A glutamate on the helical surface of a cell-wall binding lipoprotein from Bacteroidota sat in a distinctive setting, paired with an antibody lysine and covered by an antibody phenylalanine. This lipoprotein was the target, and the starting binder was an antibody Fv of 229 residues. All structures and outcomes here were computed rather than measured, with each mutation judged by how a model rated the predicted interface.

Target sequence: MKKILFASILALSLFSCSENKSQHAPVVENAVDNAESSVSGAIKKNTRYSSREGNLVQEIYLELIKNDKTLQDLDLRIENIQKETETSISEYDDVIQKSETYYNDATVLSGSITDSITKKQIEKEIKASAEKYDVKTQTIRDLIAKIKANRTTLHDQYLVFKIRKTLPEIEKYQKAHPLKTDSLNQFINKQNKLLEELKNLK

Starting heavy and light chains: VH: QVQLQESGPGLVKPSETLSLTCTVSGGLVYDFYWSWIRQPPGKGLEWIGYITPSGSTFYNPSLRSRVTISVDTSKNQFSLKLSSVTAADTAVYYCARLKSGSSILSAYFDIWGQGTMVTVSS VL: DIQMTQSPSSLSASVGDRVTITCQASQDIIFSLNWYQQKPGKAPKLLIYDTDKLHTGVPSRFSGSGSGTDFTFTISSLQPEDIATYYCQQKLFTTITFGLGTKVDIK

Predicted starting complex, target first:
Amino acid sequence: MKKILFASILALSLFSCSENKSQHAPVVENAVDNAESSVSGAIKKNTRYSSREGNLVQEIYLELIKNDKTLQDLDLRIENIQKETETSISEYDDVIQKSETYYNDATVLSGSITDSITKKQIEKEIKASAEKYDVKTQTIRDLIAKIKANRTTLHDQYLVFKIRKTLPEIEKYQKAHPLKTDSLNQFINKQNKLLEELKNLK
Amino acid sequence: QVQLQESGPGLVKPSETLSLTCTVSGGLVYDFYWSWIRQPPGKGLEWIGYITPSGSTFYNPSLRSRVTISVDTSKNQFSLKLSSVTAADTAVYYCARLKSGSSILSAYFDIWGQGTMVTVSS
Amino acid sequence: DIQMTQSPSSLSASVGDRVTITCQASQDIIFSLNWYQQKPGKAPKLLIYDTDKLHTGVPSRFSGSGSGTDFTFTISSLQPEDIATYYCQQKLFTTITFGLGTKVDIK
Repeated sequence: MKKILFASILALSLFSCSENKSQHAPVVENAVDNAESSVSGAIKKNTRYSSREGNLVQEIYLELIKNDKTLQDLDLRIENIQKETETSISEYDDVIQKSETYYNDATVLSGSITDSITKKQIEKEIKASAEKYDVKTQTIRDLIAKIKANRTTLHDQYLVFKIRKTLPEIEKYQKAHPLKTDSLNQFINKQNKLLEELKNLK
Repeated sequence: QVQLQESGPGLVKPSETLSLTCTVSGGLVYDFYWSWIRQPPGKGLEWIGYITPSGSTFYNPSLRSRVTISVDTSKNQFSLKLSSVTAADTAVYYCARLKSGSSILSAYFDIWGQGTMVTVSS
Repeated sequence: DIQMTQSPSSLSASVGDRVTITCQASQDIIFSLNWYQQKPGKAPKLLIYDTDKLHTGVPSRFSGSGSGTDFTFTISSLQPEDIATYYCQQKLFTTITFGLGTKVDIK
């Protein structure tokens, strides 16, 4: 029993160490074609036409994590919880809004009561009921506010994480595609030569 | 900080639909209640309506039949459509954030756009 | 529909004067009132929320009070930069109403 449990733990540890062996040197000889073709392909595919349909930060990020099951799972879980958050907030908002709609309609109808004593009594009853409902819903509203704050924090922190992960990749792309100055300098020299020739003509 | 900016045509012909967009920056449109308010030249403020995060809309009874407020979360924007406009709809149009007070029984506009003038004329 | 009667419609006062503006509701069913300042050519700016609470960054010379149908906004010592139109506003359940405004000028 104990030896089998240790063997299972060791096998999982060895499997994890194997998968996280990022120091695998032999990939370097073809890494330019394989690694750069996948990330480079995502950058190259982003022309004016494809940028209208996607986000380059997200495209680069998805390529970076395509072999990282932990980050793929995290991306999915964050997307799912944001959708679940919308649903949960909508359910509570709907109940509160229907309650407010009732009170609004009751107030409008109360305005048509002709007996001034009865009108004031009904207005008092509507007001008291609404105040009691406000008190009863305070805890729920506080929890919803916390959920909304956490949604904003999660959104911001995940965007910062993705931008920081992808920024080095665009910098690598720029370094691999240097802008040449020699041809531009030669072209400027041709332009200057023509300008000087025109200056010497009258 | 959350900022709001109205955009849309400044001139609309009678009987057509006035269409405005409010762009939200520094915050997420789906977290708050959003409202449109208008002000005819030289006159007071008139509330048009608001929209909730769940997409429910509530409108000024005097305008309800002609008003649609909507949200586009992908663009972080909300919008106003006012149909069948007349010269009486000439006004500065503001977008604003509607924030709840300490209770559900109160709310106030804590953030406003700068406003955009819409003129209805032939 | 609830009506908000804001008084006066305009006033002129000297620098340092105490200025009082009122809003009255047509029914005793509203819960709180908010107050806004609007300078010419500018968007409204929140001053007072929930009847008597000062919005962040608003000078302490501004105050609000009231209950029932009667609400009051006060500038304890009018300053030149307070030339503006002031509006009350309430939310009664799903309906929002503004007062017609009070224009404040310096003599």

Binder residues carry the prefix H: or L: for the heavy or light chain and are numbered sequentially along each chain. Residues without a prefix belong to the target.

The glutamate was E100, and its partners were L:K91 and L:F93 in CDR-L3. Nearby, CDR-L1 lay across T107, E123 and K127. On the heavy side, CDR-H3 met the stretch from A130 to R141, CDR-H2 touched S90 and Q97, and CDR-H1 reached R151 and H155. Each design added one mutation to the incumbent, the best design up to that point.

## Design 1: H:Y30L

H:Y30L, in CDR-H1, scored about level with the starting design, which remained the incumbent. The tyrosine had rested against R151, whereas the leucine leaned on E86. An aromatic ring is a natural partner for the flat end of an arginine, but this pairing appeared to be exchangeable for another contact at little cost.

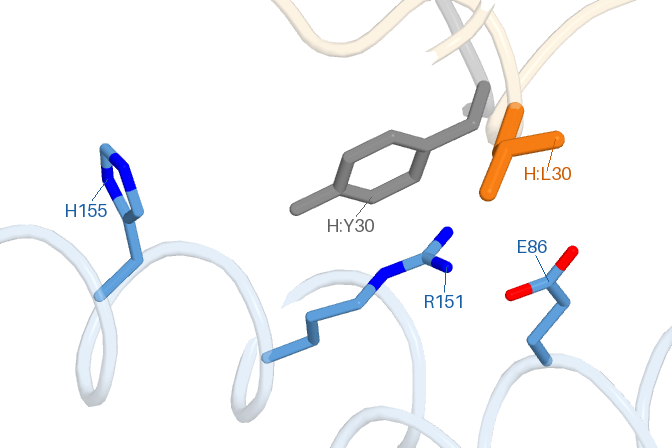
H:Y30L with target E86, R151 and H155, showing the old side chain in gray, the new one in orange and target residues in blue. These views use one predicted model apiece and draw its polar contacts as dashes; the text counts only contacts that most of the models share.

## Design 2: L:I30D

The CDR-L1 mutation L:I30D scored far below the incumbent and was discarded. The isoleucine had only grazed K127, and with aspartate the model could not place the antibody with confidence, so the contacts do not explain the drop. An acid might seem a good match for a lysine, but L:D28 already paired with K127, and the acidic E131 lay close by. The added charge may have been repelled, or the isoleucine may have helped shape the loop.

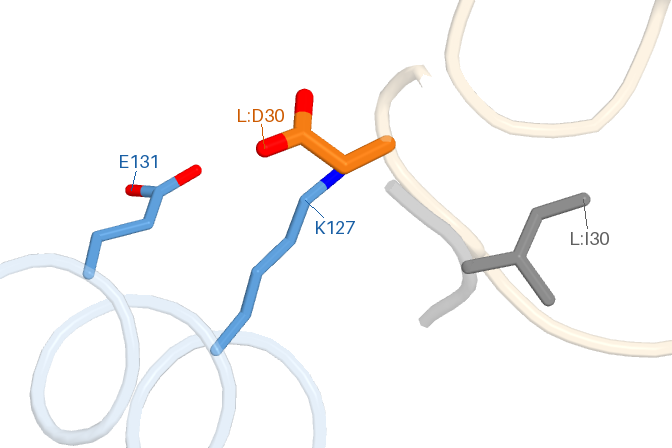
L:I30D, laid onto the earlier design's pose, with target K127 and E131.

## Design 3: H:P53L

H:P53L was predicted to boost binding and became the incumbent. In CDR-H2, the proline had made only glancing contact with D93. The leucine packed against that aspartate and formed a hydrogen bond to it through its backbone. Proline has no amide hydrogen to donate, so replacing it plausibly freed the main chain to engage the acid.

The surroundings shifted as well. H:Y33 gained packing against D93 and hydrogen bonds to D93 and Q97, while H:T52 and H:S56 lost their hydrogen bonds to Q97. The benefit may therefore have come from this whole rearrangement around D93.

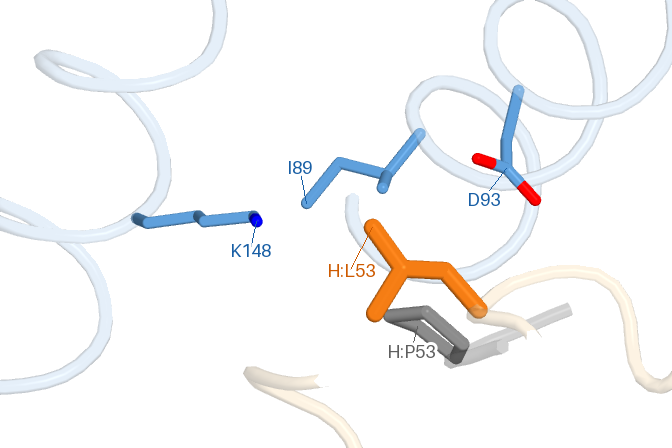
H:P53L with target I89, D93 and K148.

## Design 4: H:S102G

With H:S102G in CDR-H3, the score was essentially unchanged, and the serine stayed. Both residues hydrogen-bonded to R141 through the backbone, which probably explains why the side chain was dispensable. Farther away, L:I29 lost its packing on I126 without an evident penalty.

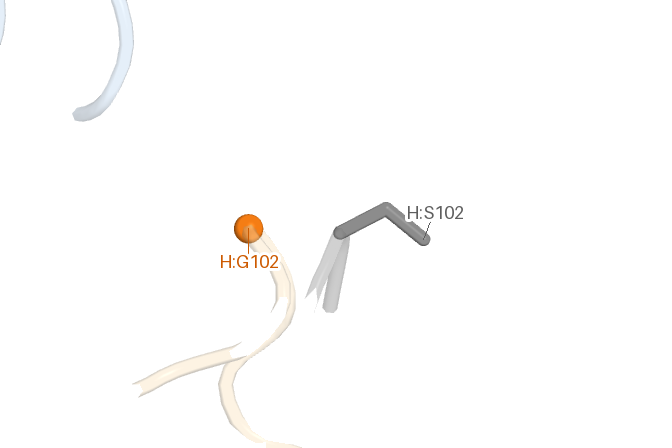
H:S102G, with no target residue close enough to be drawn.

## Design 5: H:S103E

H:S103E, one step along the same loop, scored on a par with the incumbent and was not kept. The serine had hydrogen-bonded to D134, but the glutamate only brushed D134 and R141, forming no salt bridge with the arginine. H:I104 also lost contact with Y133, and H:L105 with E131. These losses suggest a poorer fit, so the contacts leave the level score unexplained.

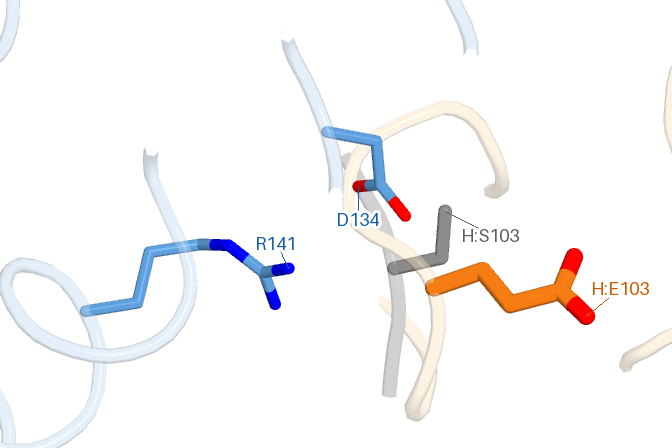
H:S103E with target D134 and R141.

## Design 6: H:L105W

The CDR-H3 mutation H:L105W scored above the incumbent and replaced it, carrying H:P53L along. The leucine had lain against A130, E131 and D134. The tryptophan kept A130 and reached E100, Y103 and Y133, bridging two helical stretches of the target. It also made a hydrogen bond to the backbone of A130.

Tryptophan offers both a broad ring and an NH donor, a combination that likely suited a site with tyrosine neighbours and an accessible backbone carbonyl. The light chain gained contacts too: L:Q27 hydrogen-bonded to S110 and the backbone of T107, and L:I29 settled against K127.

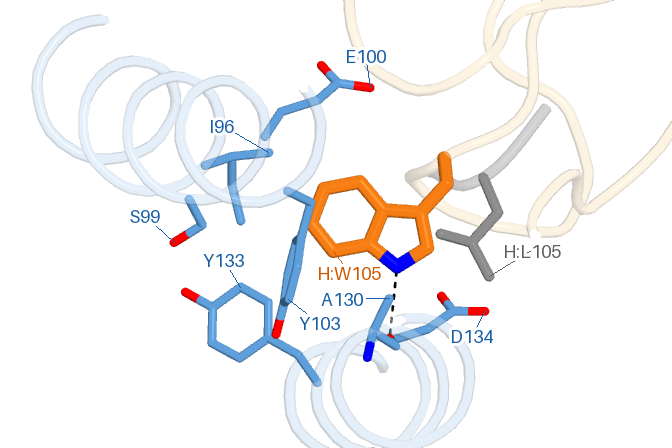
H:L105W with target I96, S99, E100, Y103, A130, Y133 and D134.

## Design 7: H:D31K

Reversing a CDR-H1 charge with H:D31K left predicted binding much the same, and the incumbent stood. The aspartate's salt bridge to R151 gave way to a lysine packed against that arginine, placing like charges close together.

Elsewhere, H:Y30 picked up E86, H:W105 picked up S99, and H:S54 hydrogen-bonded to D94. Against this, H:Y33 stopped packing on Q97, and both H:T52 and the backbone of H:L53 lost hydrogen bonds to D93. Gains may have offset losses, or the salt bridge may have contributed little, as is common for ion pairs exposed to water.

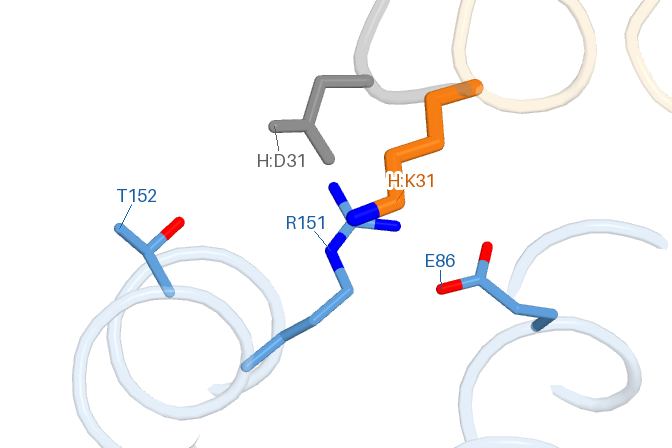
H:D31K with target E86, R151 and T152.

## Design 8: L:I29F

L:I29F scored neither clearly above nor below the incumbent and was set aside. This CDR-L1 isoleucine had packed against T107, E123 and K127, and the phenylalanine retained all of these while adding I126. However, L:Q27 lost its packing on E123 and its hydrogen bonds to S110 and the T107 backbone. The larger ring seemed to gain surface at its neighbour's expense.

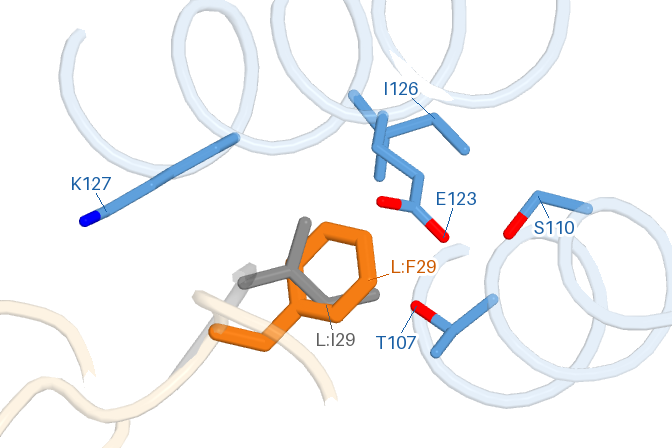
L:I29F with target T107, S110, E123, I126 and K127.

## Design 9: H:S102Q

No appreciable change in predicted binding followed from H:S102Q, so it was not adopted. In this incumbent the serine made only marginal contact with R141, and the glutamine formed a backbone hydrogen bond to it. The longer side chain found no partner of its own. Together with the glycine result, this suggested that side-chain identity mattered little at this CDR-H3 position.

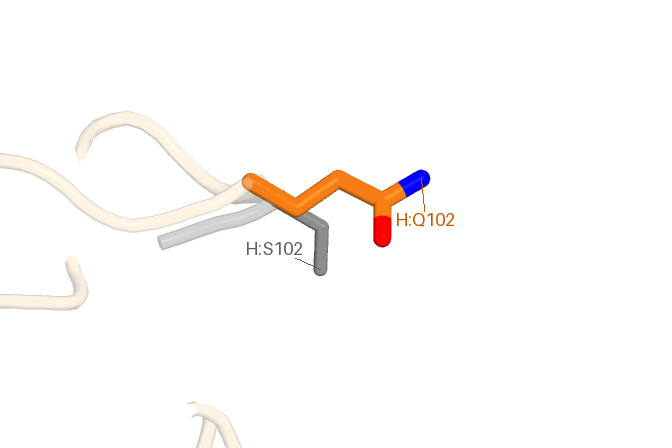
H:S102Q, with no target residue near enough to be shown.

## Design 10: H:L28F

H:L28F, in CDR-H1, was predicted to boost binding and joined H:P53L/H:L105W in a new incumbent. The leucine had touched H155 in the starting design but by now had no stable contact with the target. Phenylalanine restored packing against the histidine. Its longer, flatter side chain probably met the imidazole ring more readily at this end of the site.

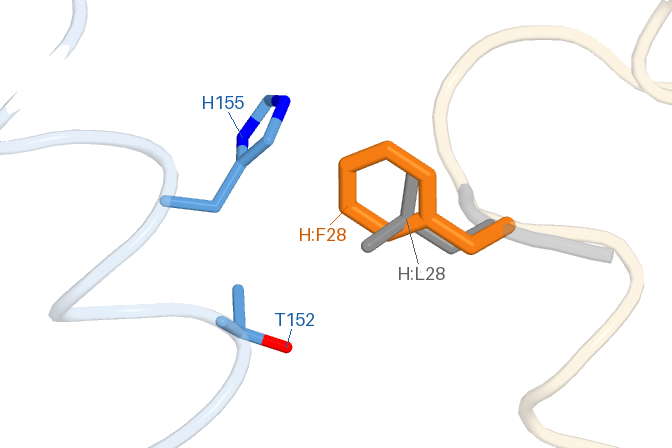
H:L28F with target T152 and H155.

## Design 11: H:S100Q

The design carrying H:S100Q in CDR-H3 roughly tied with the incumbent, which was retained. Serine and glutamine each only skimmed R141, so the extra length produced no firm interaction. Meanwhile, H:S56 took over from H:Y33 in packing against Q97, apparently an even trade.

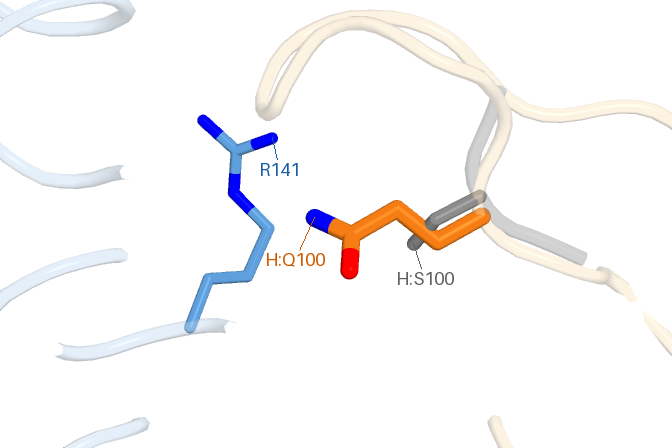
H:S100Q with target R141.

## Design 12: H:D31M

H:D31M scored close to the incumbent and was not carried forward. Methionine kept the aspartate's backbone hydrogen bond to K148 and replaced the R151 salt bridge with packing against K148 and R151. Next door, H:Y30 switched from packing on R151 to hydrogen-bonding with it, and came to rest against E86 and I89. Acidic, basic and nonpolar residues had now fared alike at H:31, suggesting that no particular charge was required there.

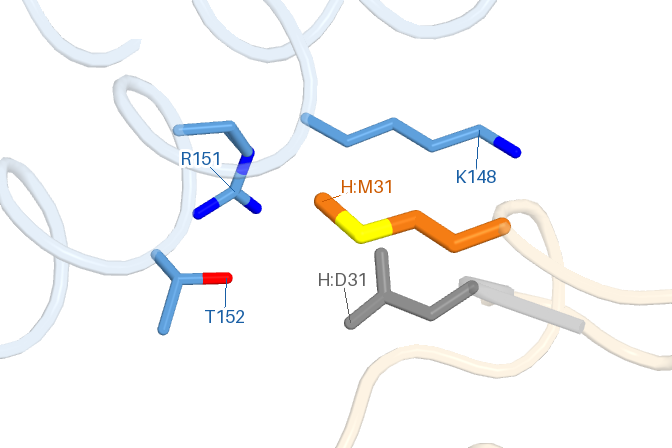
H:D31M with target K148, R151 and T152.

## Design 13: L:Q27K

In CDR-L1, L:Q27K made little difference to predicted binding, and the glutamine was kept. It had hydrogen-bonded to S110, E123 and the backbone of T107, while also packing on E123. The lysine instead formed a salt bridge with E123 and lay against T107. The new ion pair seemed to be worth about as much as the neutral network it displaced.

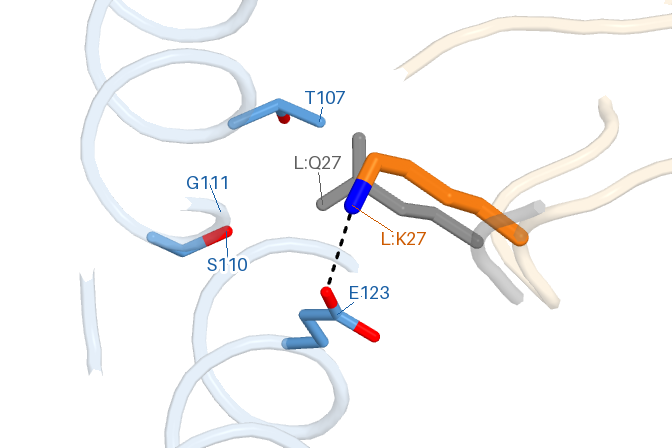
L:Q27K with target T107, S110, G111 and E123.

## Design 14: H:S56R

The score for H:S56R, in CDR-H2, was comparable to the incumbent's, and the mutation was dropped. The serine had scarcely reached D94. Arginine formed a salt bridge with it and packed along Q97 and K98, but this brought its positive charge close to that of K98. On such a mixed surface, repulsion may have cancelled the attraction.

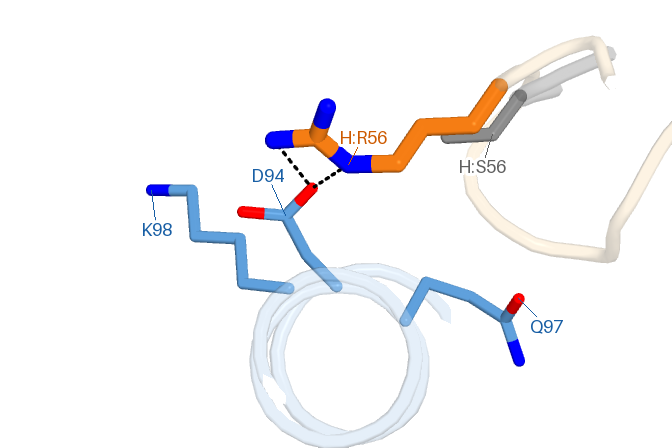
H:S56R with target D94, Q97 and K98.

## Design 15: H:S100T

H:S100T also scored about the same as the incumbent and did not replace it. The serine's faint contact with R141 disappeared, leaving threonine with no consistent target partner. As with glutamine at this CDR-H3 position, packing on Q97 passed from H:Y33 to H:S56. The side chain at H:100 appeared to contribute little directly.

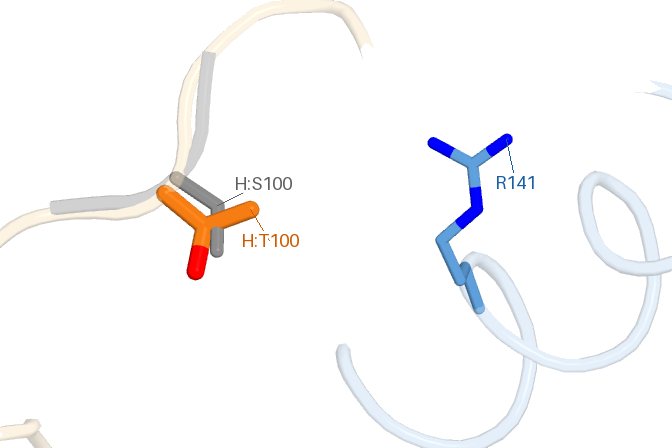
H:S100T with target R141.

## The resulting antibody

The best design overall was H:L28F/H:P53L/H:L105W. It scored far above the starting antibody, although its predicted interface was only moderately confident.

Final heavy and light chains: VH: QVQLQESGPGLVKPSETLSLTCTVSGGFVYDFYWSWIRQPPGKGLEWIGYITLSGSTFYNPSLRSRVTISVDTSKNQFSLKLSSVTAADTAVYYCARLKSGSSIWSAYFDIWGQGTMVTVSS VL: DIQMTQSPSSLSASVGDRVTITCQASQDIIFSLNWYQQKPGKAPKLLIYDTDKLHTGVPSRFSGSGSGTDFTFTISSLQPEDIATYYCQQKLFTTITFGLGTKVDIK

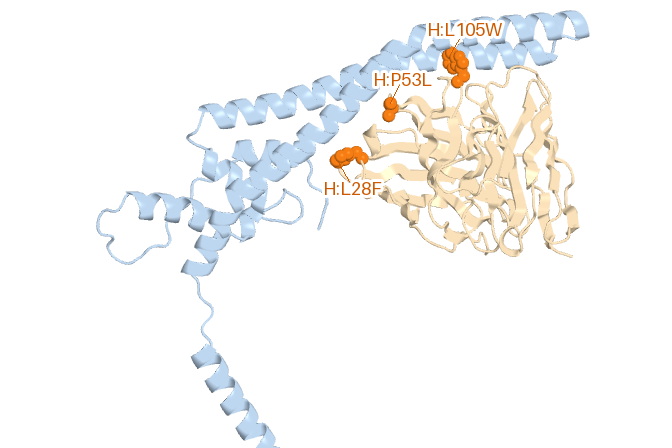
The whole final complex, with the target in pale blue, the binder in pale orange and the side chains that differ from the start as orange spheres.

## What the predictions favored

The predictions favored a large aromatic with a hydrogen-bond donor at H:105, reaching among E100, Y103, A130 and Y133, and an aromatic ring at H:28 against H155. At H:53 they favored leucine over proline, with a backbone able to join H:Y33, H:T52 and H:S54 in hydrogen-bonding to D93.

Other contacts persisted from the start, though their importance was not tested by mutation. H:I104 packed against D134 and R141, L:F93 covered E100 and Y103, L:T94 and L:T95 hydrogen-bonded to N104, and L:K91 and L:D28 paired with E100 and K127. H:31, H:100 and H:102 tolerated every replacement tried.

The clearest thing to avoid was aspartate at L:30, where the predictions favored keeping isoleucine. New salt bridges brought no predicted gain when they displaced hydrogen bonds or sat beside a like charge. Although this surface was rich in charged residues, the modelled improvements came from well-placed hydrophobic side chains and hydrogen bonds involving the backbone.